# Fitting a small helical binder to Skp

A tyrosine stands out on the surface we are about to explore, the only aromatic residue in a largely helical site of aliphatic, polar and charged side chains. It belongs to our target, the bacterial molecular chaperone Skp. Every structure and every change in binding here is a prediction, and nothing is measured.

Here is the target: MNKKVKFLTVGLAAFVIGFAANNFAMSDVPANYKVAVVDIPQVVSSSAQVKNLKKEQQAKADELVKFVEKARKDVAAVSDETKKKDLETKYTKELQTKKEKMEKEYLTKLSAIDDNISKTVETQAKEGGYNLVLAKGVVLHGGEDITQAVIKALK

And here is our starting minibinder, 74 residues long: SLIIRTIVEAMKPELEEKIDKIIKRTKKKGNKEDKETLKELKEEAKFALEDPPQGFQLLLILNAVLKEIEKRNA

Folding the sequences together gives this model.
């Protein structure tokens, strides 16, 4: 008939043999395979790092607004239009630098909290002998809930 | 990441409530300049709610501006 049918037949046979070998490897999941679940919202709500990040960022936002109010007053006090414009340009640049620093610090600390929670979950999973940890919010039923162990282990 | 999204979502509702409260108070007692500032800030807040990580910082700045307006109106 044609070469394509011959090649498919040979290739299918080789695929079936390889597939069977891989199926035995996957079907050897241990009888004591353990799954845990973690309620991530509850961990986050209990995190001192998250609470401190919120408080710190609020304080930095307050400081930024005070800077803007001072800048507006300083500019309003200058009557010479050339000096006023130079001062506006200077303050605009300072504001941009302060905003960029605030953003960088926020994103850095946010990433650090993510890493800390992730590593804490991993450590608790290993200590408890869990092979898989799922977010509780995506699980309808099952898994051992280790949320409190994770909360207690957080710094 | 799921954790980052969860952190941002946990912080936003309290901030949204504070912003709404201050906006309502400024509409009743604010001067004309404060009310005009509120209109601009509402448009910025609308976009801030659509962008979770950077949006949170915009909401923080918005809240700080609104708190300063509230102090001047007290």

The binder's first helix lies against the target's Ile40, Val44 and Leu110. Its third helix runs from that tyrosine, Tyr106, toward the target's Asp62 and Glu69. We build each candidate on the running best and compare the two.

## Candidate 1

We begin with glutamine in place of Ala10 and leucine in place of Phe56. Predicted affinity rises, and both swaps stay. The first-helix alanine only grazes the target's Val44, whereas glutamine hydrogen-bonds to its Ser45 and the backbone of Pro41. Leucine, like phenylalanine, rests against target Tyr106. The new bonds are a plausible cause, though we cannot separate the swaps.

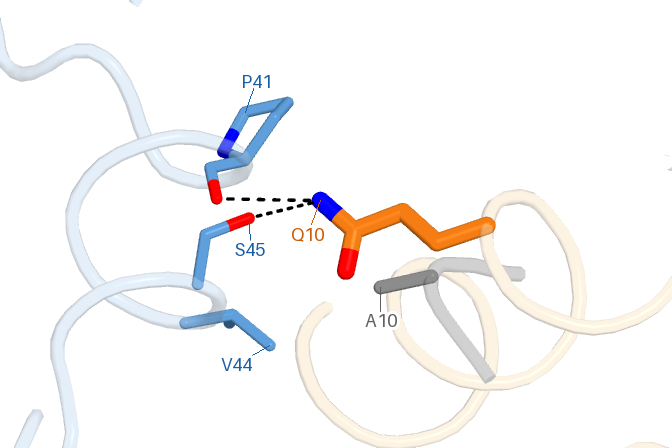
Glutamine (orange) in place of Ala10 (gray), with target Pro41, Val44 and Ser45 in blue. The close-ups each come from a single predicted structure, whose polar contacts are dashed; some don't hold up in repeat predictions, and the text doesn't count them.

## Candidate 2

On the third helix, methionine in place of Ile61 and tyrosine in place of Asn63 are predicted to be deleterious, so we keep neither. Methionine reaches the target's Leu64 and Lys99, while tyrosine trades a hydrogen bond to target Gln58 for contact with Ala61. The binder shifts, and its Gln10 loses the bond to target Ser45.

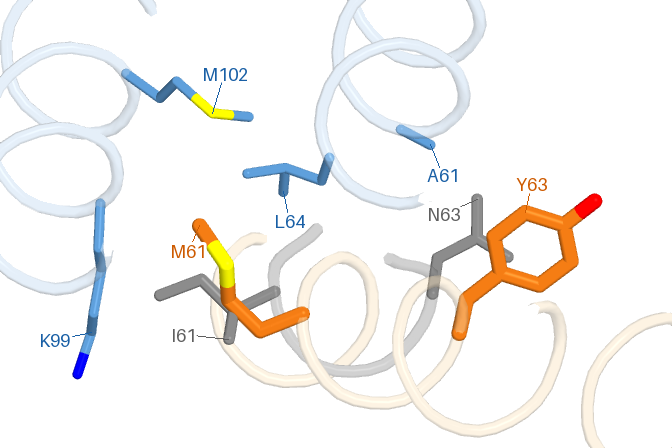
Methionine in place of Ile61 and tyrosine in place of Asn63 near target Ala61, Leu64 and Lys99, with the old binder overlaid on the new pose.

## Candidate 3

With proline in place of Ile3 and glycine in place of Leu56, predicted affinity rises sharply. This becomes the running best. Proline touches the same target residues, Asp114 and Ile117, and its rigid ring may suit the start of a helix. Glycine nearly lets go of target Tyr106, but the binder's neighbouring Gln57 gains a backbone hydrogen bond to it. Perhaps the smaller residue lets the helix settle closer.

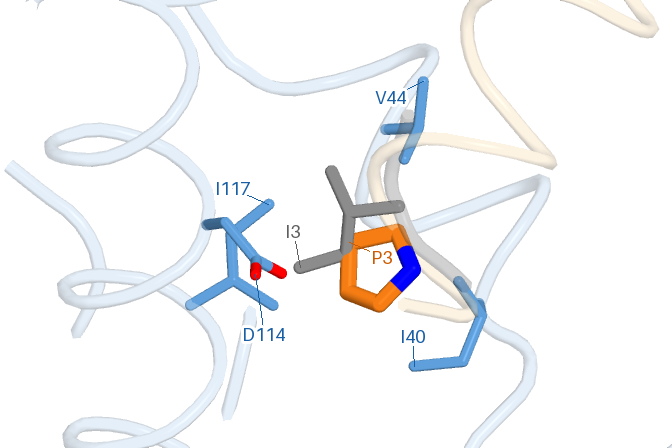
Proline in place of Ile3, beside target Asp114 and Ile117.

## Candidate 4

Now take lysine in place of Leu2 and isoleucine in place of Pro3. The pair is predicted to be harmful. Position 2 leaves the target's hydrophobic Ile40 for Ala135, while isoleucine keeps proline's partners and adds target Ser118. Losing either the Ile40 contact or proline's rigidity could be responsible.

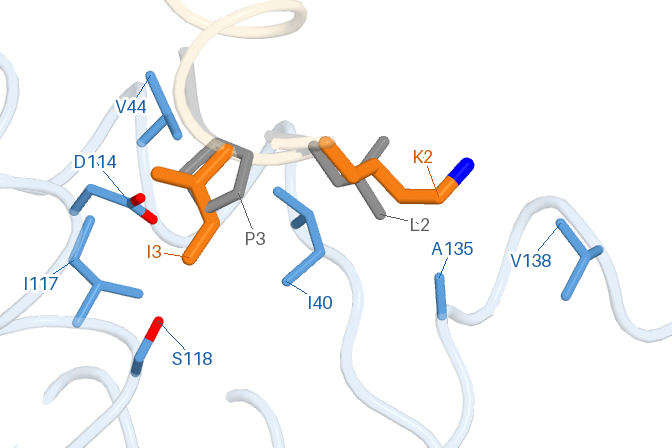
Lysine in place of Leu2 and isoleucine in place of Pro3, with target Ile40, Asp114, Ser118 and Ala135.

## Candidate 5

Threonine in place of Gln57 comes with serine in place of Asn63, and predicted affinity falls steeply. Serine preserves the hydrogen bond to target Gln58. Threonine, however, loses the target's Met102 and the backbone bond to Tyr106, and the binder's Pro53 and Gln54 lose hydrogen bonds too. A short, branched side chain may fit poorly here.

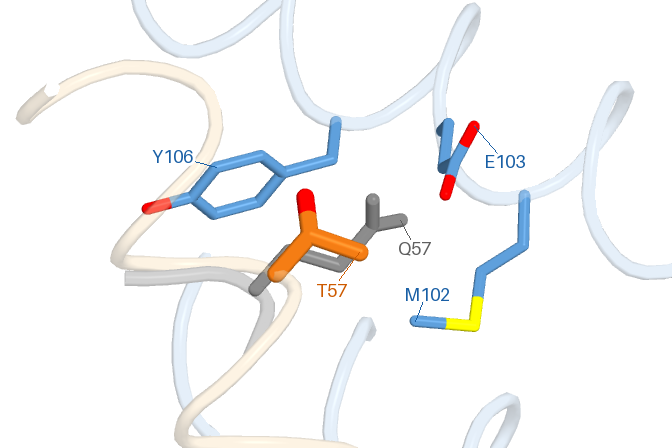
Threonine in place of Gln57, facing target Met102, Glu103 and Tyr106.

## Candidate 6

What about tyrosine in place of both Gln57 and Asn63? This is predicted to be deleterious. The ring at 57 keeps glutamine's packing partners and bonds to the backbone of target Lys99. Yet the hydrogen bonds from these positions to the target's Tyr106 and Gln58 disappear, and the new contacts apparently do not compensate.

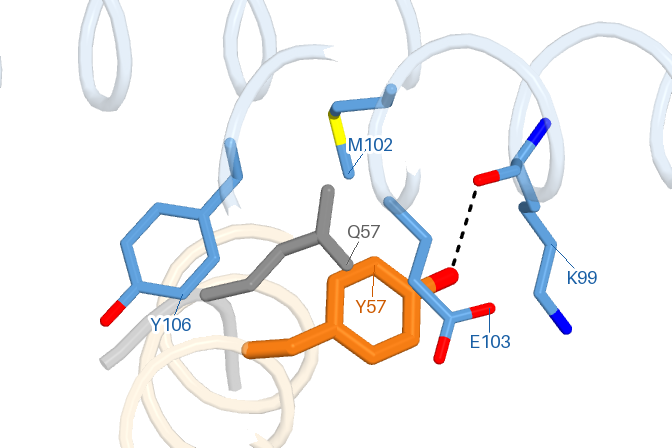
Tyrosine in place of Gln57, among target Lys99, Met102, Glu103 and Tyr106.

## Candidate 7

At the amino terminus, tyrosine in place of Ser1 and asparagine in place of Ile4 are predicted to be very harmful. Both positions lose target Asp114, which serine holds by a hydrogen bond and isoleucine by packing. Tyrosine settles against the target's Ile40, Ile117 and Ser118, but the pose moves and the first helix sheds hydrophobic contacts, possibly crowded out by the ring.

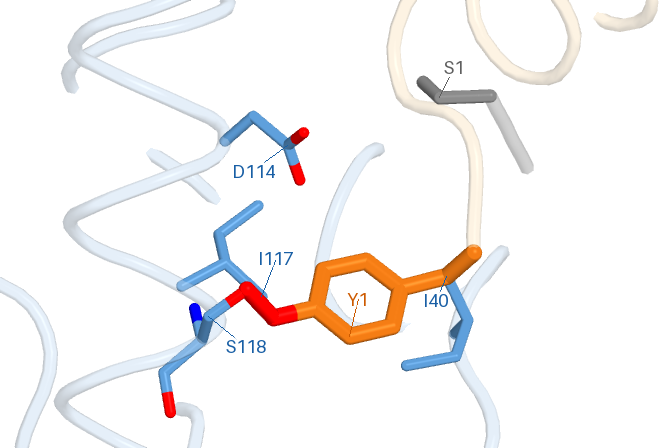
Tyrosine in place of Ser1 near target Ile40, Asp114 and Ile117, with the old binder overlaid on the new pose.

## Candidate 8

Next come glycine in place of Leu60 and methionine in place of Lys67. Predicted affinity falls a long way. Leucine spans the target's Gln57, Gln58 and Tyr106, and glycine has no side chain to fill that space. Uncharged methionine, meanwhile, gives up the salt bridge to target Asp62. Either loss could matter.

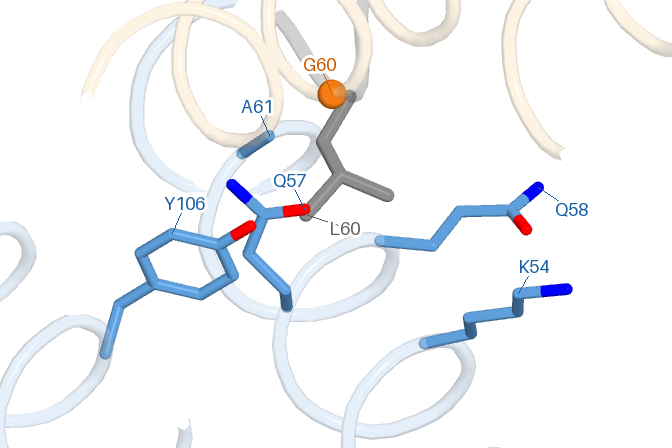
Glycine in place of Leu60, opposite target Gln57, Gln58, Ala61 and Tyr106.

## Candidate 9

Histidine in place of Gln57, with leucine in place of Ala64, is predicted to be strongly deleterious. Histidine loses target Met102 and the backbone bond to Tyr106. Alanine nestles against the target's Ala61, Asp62 and Val65, whereas leucine meets its Leu64 and Val65. That extra bulk may push the helices apart.

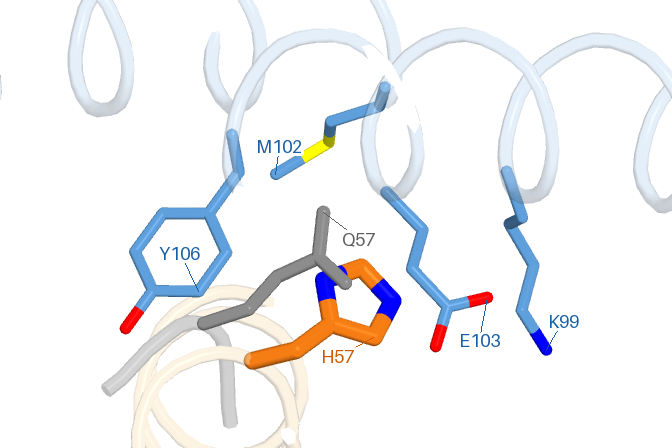
Histidine in place of Gln57, beside target Met102, Glu103 and Tyr106.

## Candidate 10

With valine in place of Pro53 and alanine in place of Leu60, predicted affinity falls sharply. Both original residues engage target Tyr106, so that region may be disrupted. The binder cannot be placed reliably, however, leaving us no new contacts to interpret.

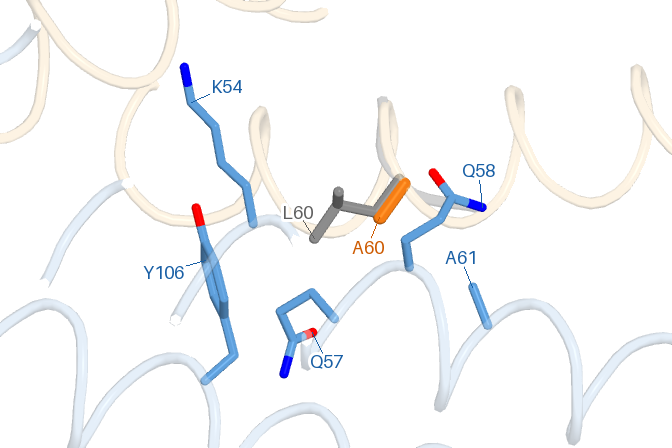
Alanine in place of Leu60, with target Gln57, Gln58 and Tyr106.

## Candidate 11

Lysine in place of Thr6 and valine in place of Ile61 are predicted to be harmful. Lysine retains the target's Ile40 and Pro41 but loses Val44. Valine only brushes the target's Ala61 and Met102, where isoleucine makes firmer contact. Thinner hydrophobic packing on both binder helices is a likely explanation.

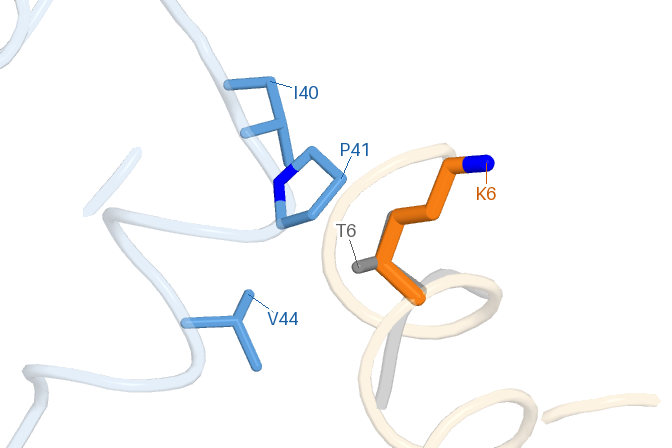
Lysine in place of Thr6, against target Ile40, Pro41 and Val44.

## Candidate 12

Here we have phenylalanine in place of Leu41 and valine in place of Pro53, and the fall in predicted affinity is large. Position 41, on the second helix, has no lasting target contact either way. Valine keeps the backbone bond to target Tyr106 and adds its Leu107 and Leu110. These local contacts do not explain the result, although two salt bridges vanish elsewhere.

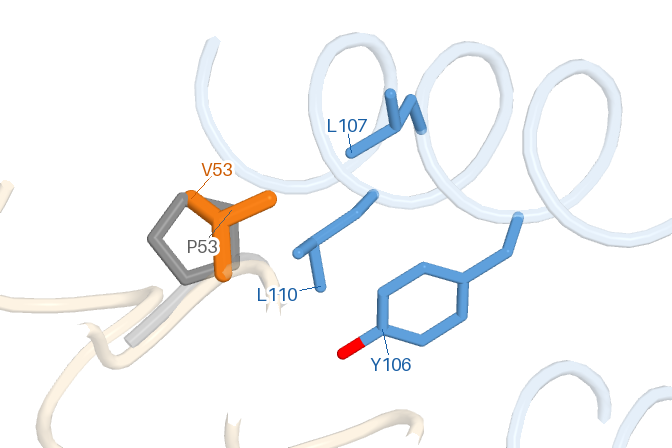
Valine in place of Pro53, near target Tyr106, Leu107 and Leu110.

## Candidate 13

Threonine in place of Leu60, together with arginine in place of Lys67, is predicted to be highly deleterious. Arginine maintains the salt bridge to target Asp62, so suspicion falls on threonine. It still touches the target's Gln57 and Gln58 but falls short of Tyr106, which also loses its bond to the binder's Gln57.

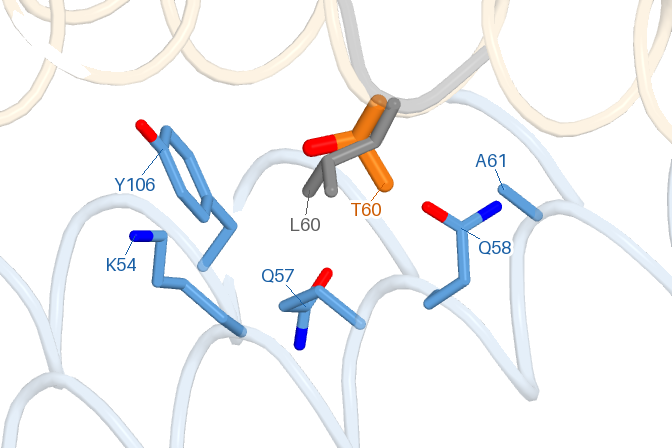
Threonine in place of Leu60, facing target Gln57, Gln58 and Tyr106.

## Candidate 14

Put glycine in place of Ser1 and alanine in place of Leu60, and predicted affinity falls heavily. Glycine lacks serine's hydroxyl and loses the hydrogen bond to target Asp114. Alanine no longer leans on the target's Gln58 or Tyr106, though its backbone still bonds to the former. Both regions seem to suffer from being trimmed.

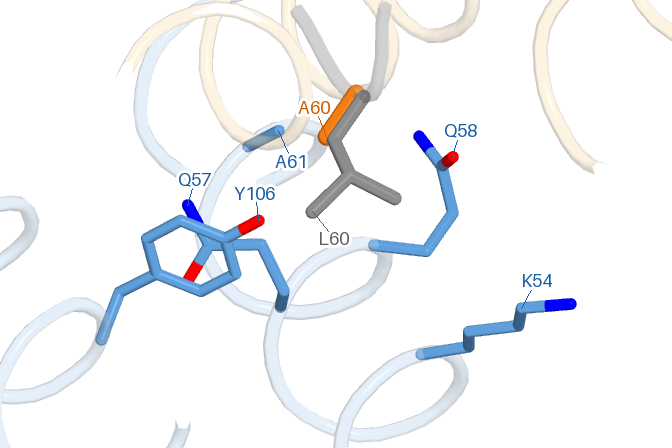
Alanine in place of Leu60, opposite target Gln57, Gln58 and Tyr106.

## Candidate 15

Consider phenylalanine in place of Gln10 and histidine in place of Leu60. Together they are predicted to be very harmful. Phenylalanine exchanges the bonds to target Pro41 and Ser45 for packing around Val44 and Val50 and a backbone bond to Lys54. Histidine adds a bond to target Gln58 but misses Tyr106, as every replacement for Leu60 with a reliable pose does.

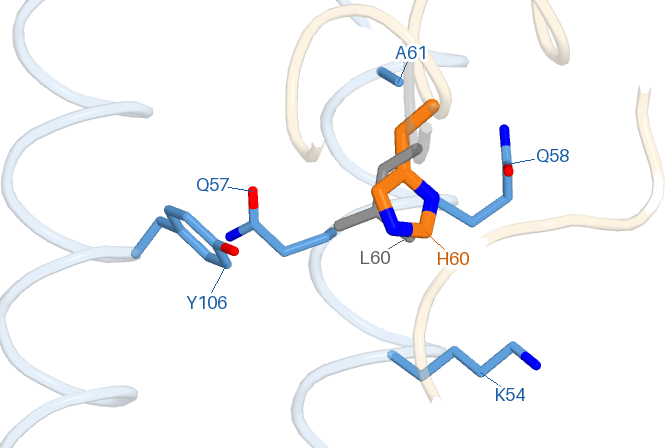
Histidine in place of Leu60, beside target Gln57, Gln58 and Tyr106.

## Candidate 16

With histidine in place of both Asn63 and Lys67, predicted affinity falls. Position 63 still touches target Gln58 but loses its hydrogen bond. At 67, the salt bridge to target Asp62 becomes a hydrogen bond, probably a weaker link because histidine is mostly uncharged.

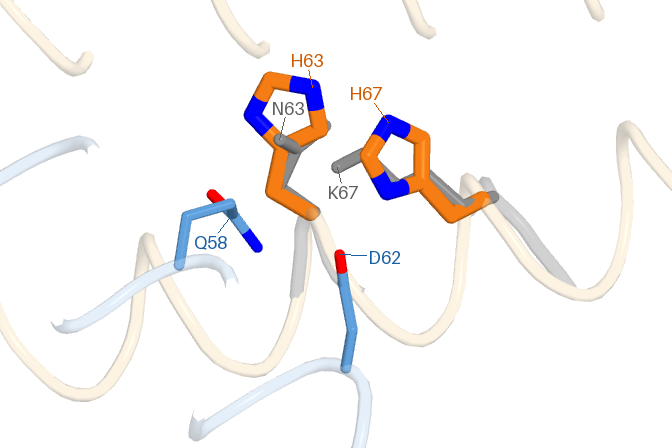
Histidine in place of Asn63 and Lys67, with target Gln58 and Asp62.

## Candidate 17

Isoleucine in place of Leu2 and glycine in place of Ala64 are predicted to be beneficial, and we keep both. Isoleucine retains target Ile40, while glycine only skims the helix that alanine presses against. The binder's Glu68 also nears target Glu69, a normally unfavorable pairing of like charges. The contacts offer no clear reason for the gain.

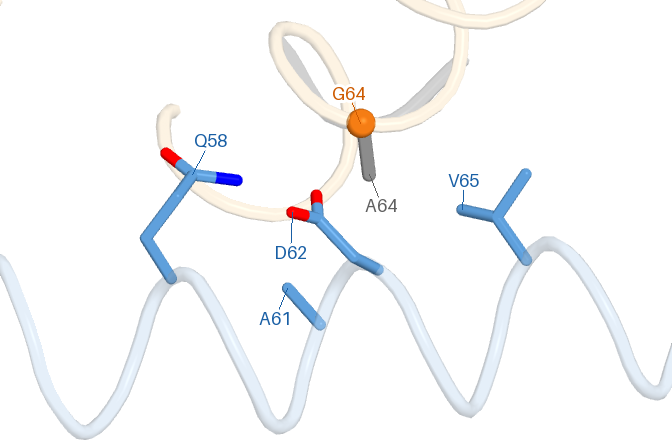
Glycine in place of Ala64, across from target Gln58, Ala61, Asp62 and Val65.

## What Skp wants from a binder

Candidate 17 is our overall best, with predicted binding far better than the start. It carries forward Ile2, Pro3, Gln10, Gly56 and Gly64.

Here is its sequence: SIPIRTIVEQMKPELEEKIDKIIKRTKKKGNKEDKETLKELKEEAKFALEDPPQGGQLLLILNGVLKEIEKRNA

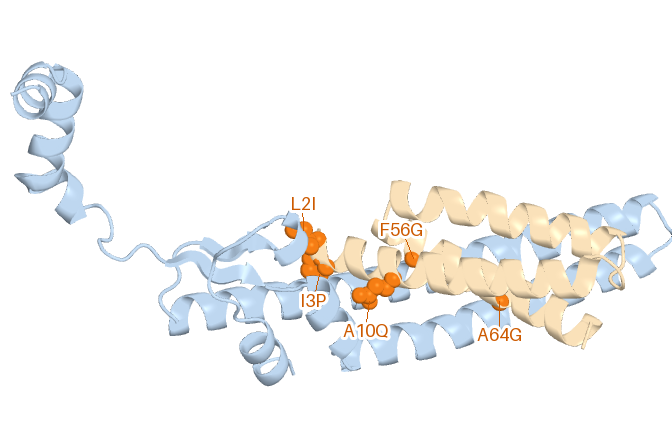
The final complex, with the target pale blue, the binder pale orange and side chains that differ from the start as orange spheres.

Because the swaps come in pairs, our lessons about single positions are inferences. Along the first helix, the predictions favor a small hydrogen-bonding residue at 1 for target Asp114, proline at 3, and aliphatic side chains at 2, 4 and 7. These, with threonine at 6, cover the target's hydrophobic patch, while glutamine at 10 bonds to its edge.

On the third helix, they favor surrounding target Tyr106 with proline at 53, glutamine at 57 and leucine at 60, with isoleucine nearby at 61. Further along, they favor asparagine at 63 for target Gln58 and a positive charge at 67 for target Asp62. Glycine suits 56 and 64 in the combinations we have seen.

The predictions argue against bulk at 1 or 64, rings at 57 or 63, and a smaller or more polar residue at 60. Above all, they disfavor new contacts that come at the cost of the hold on the target's Tyr106.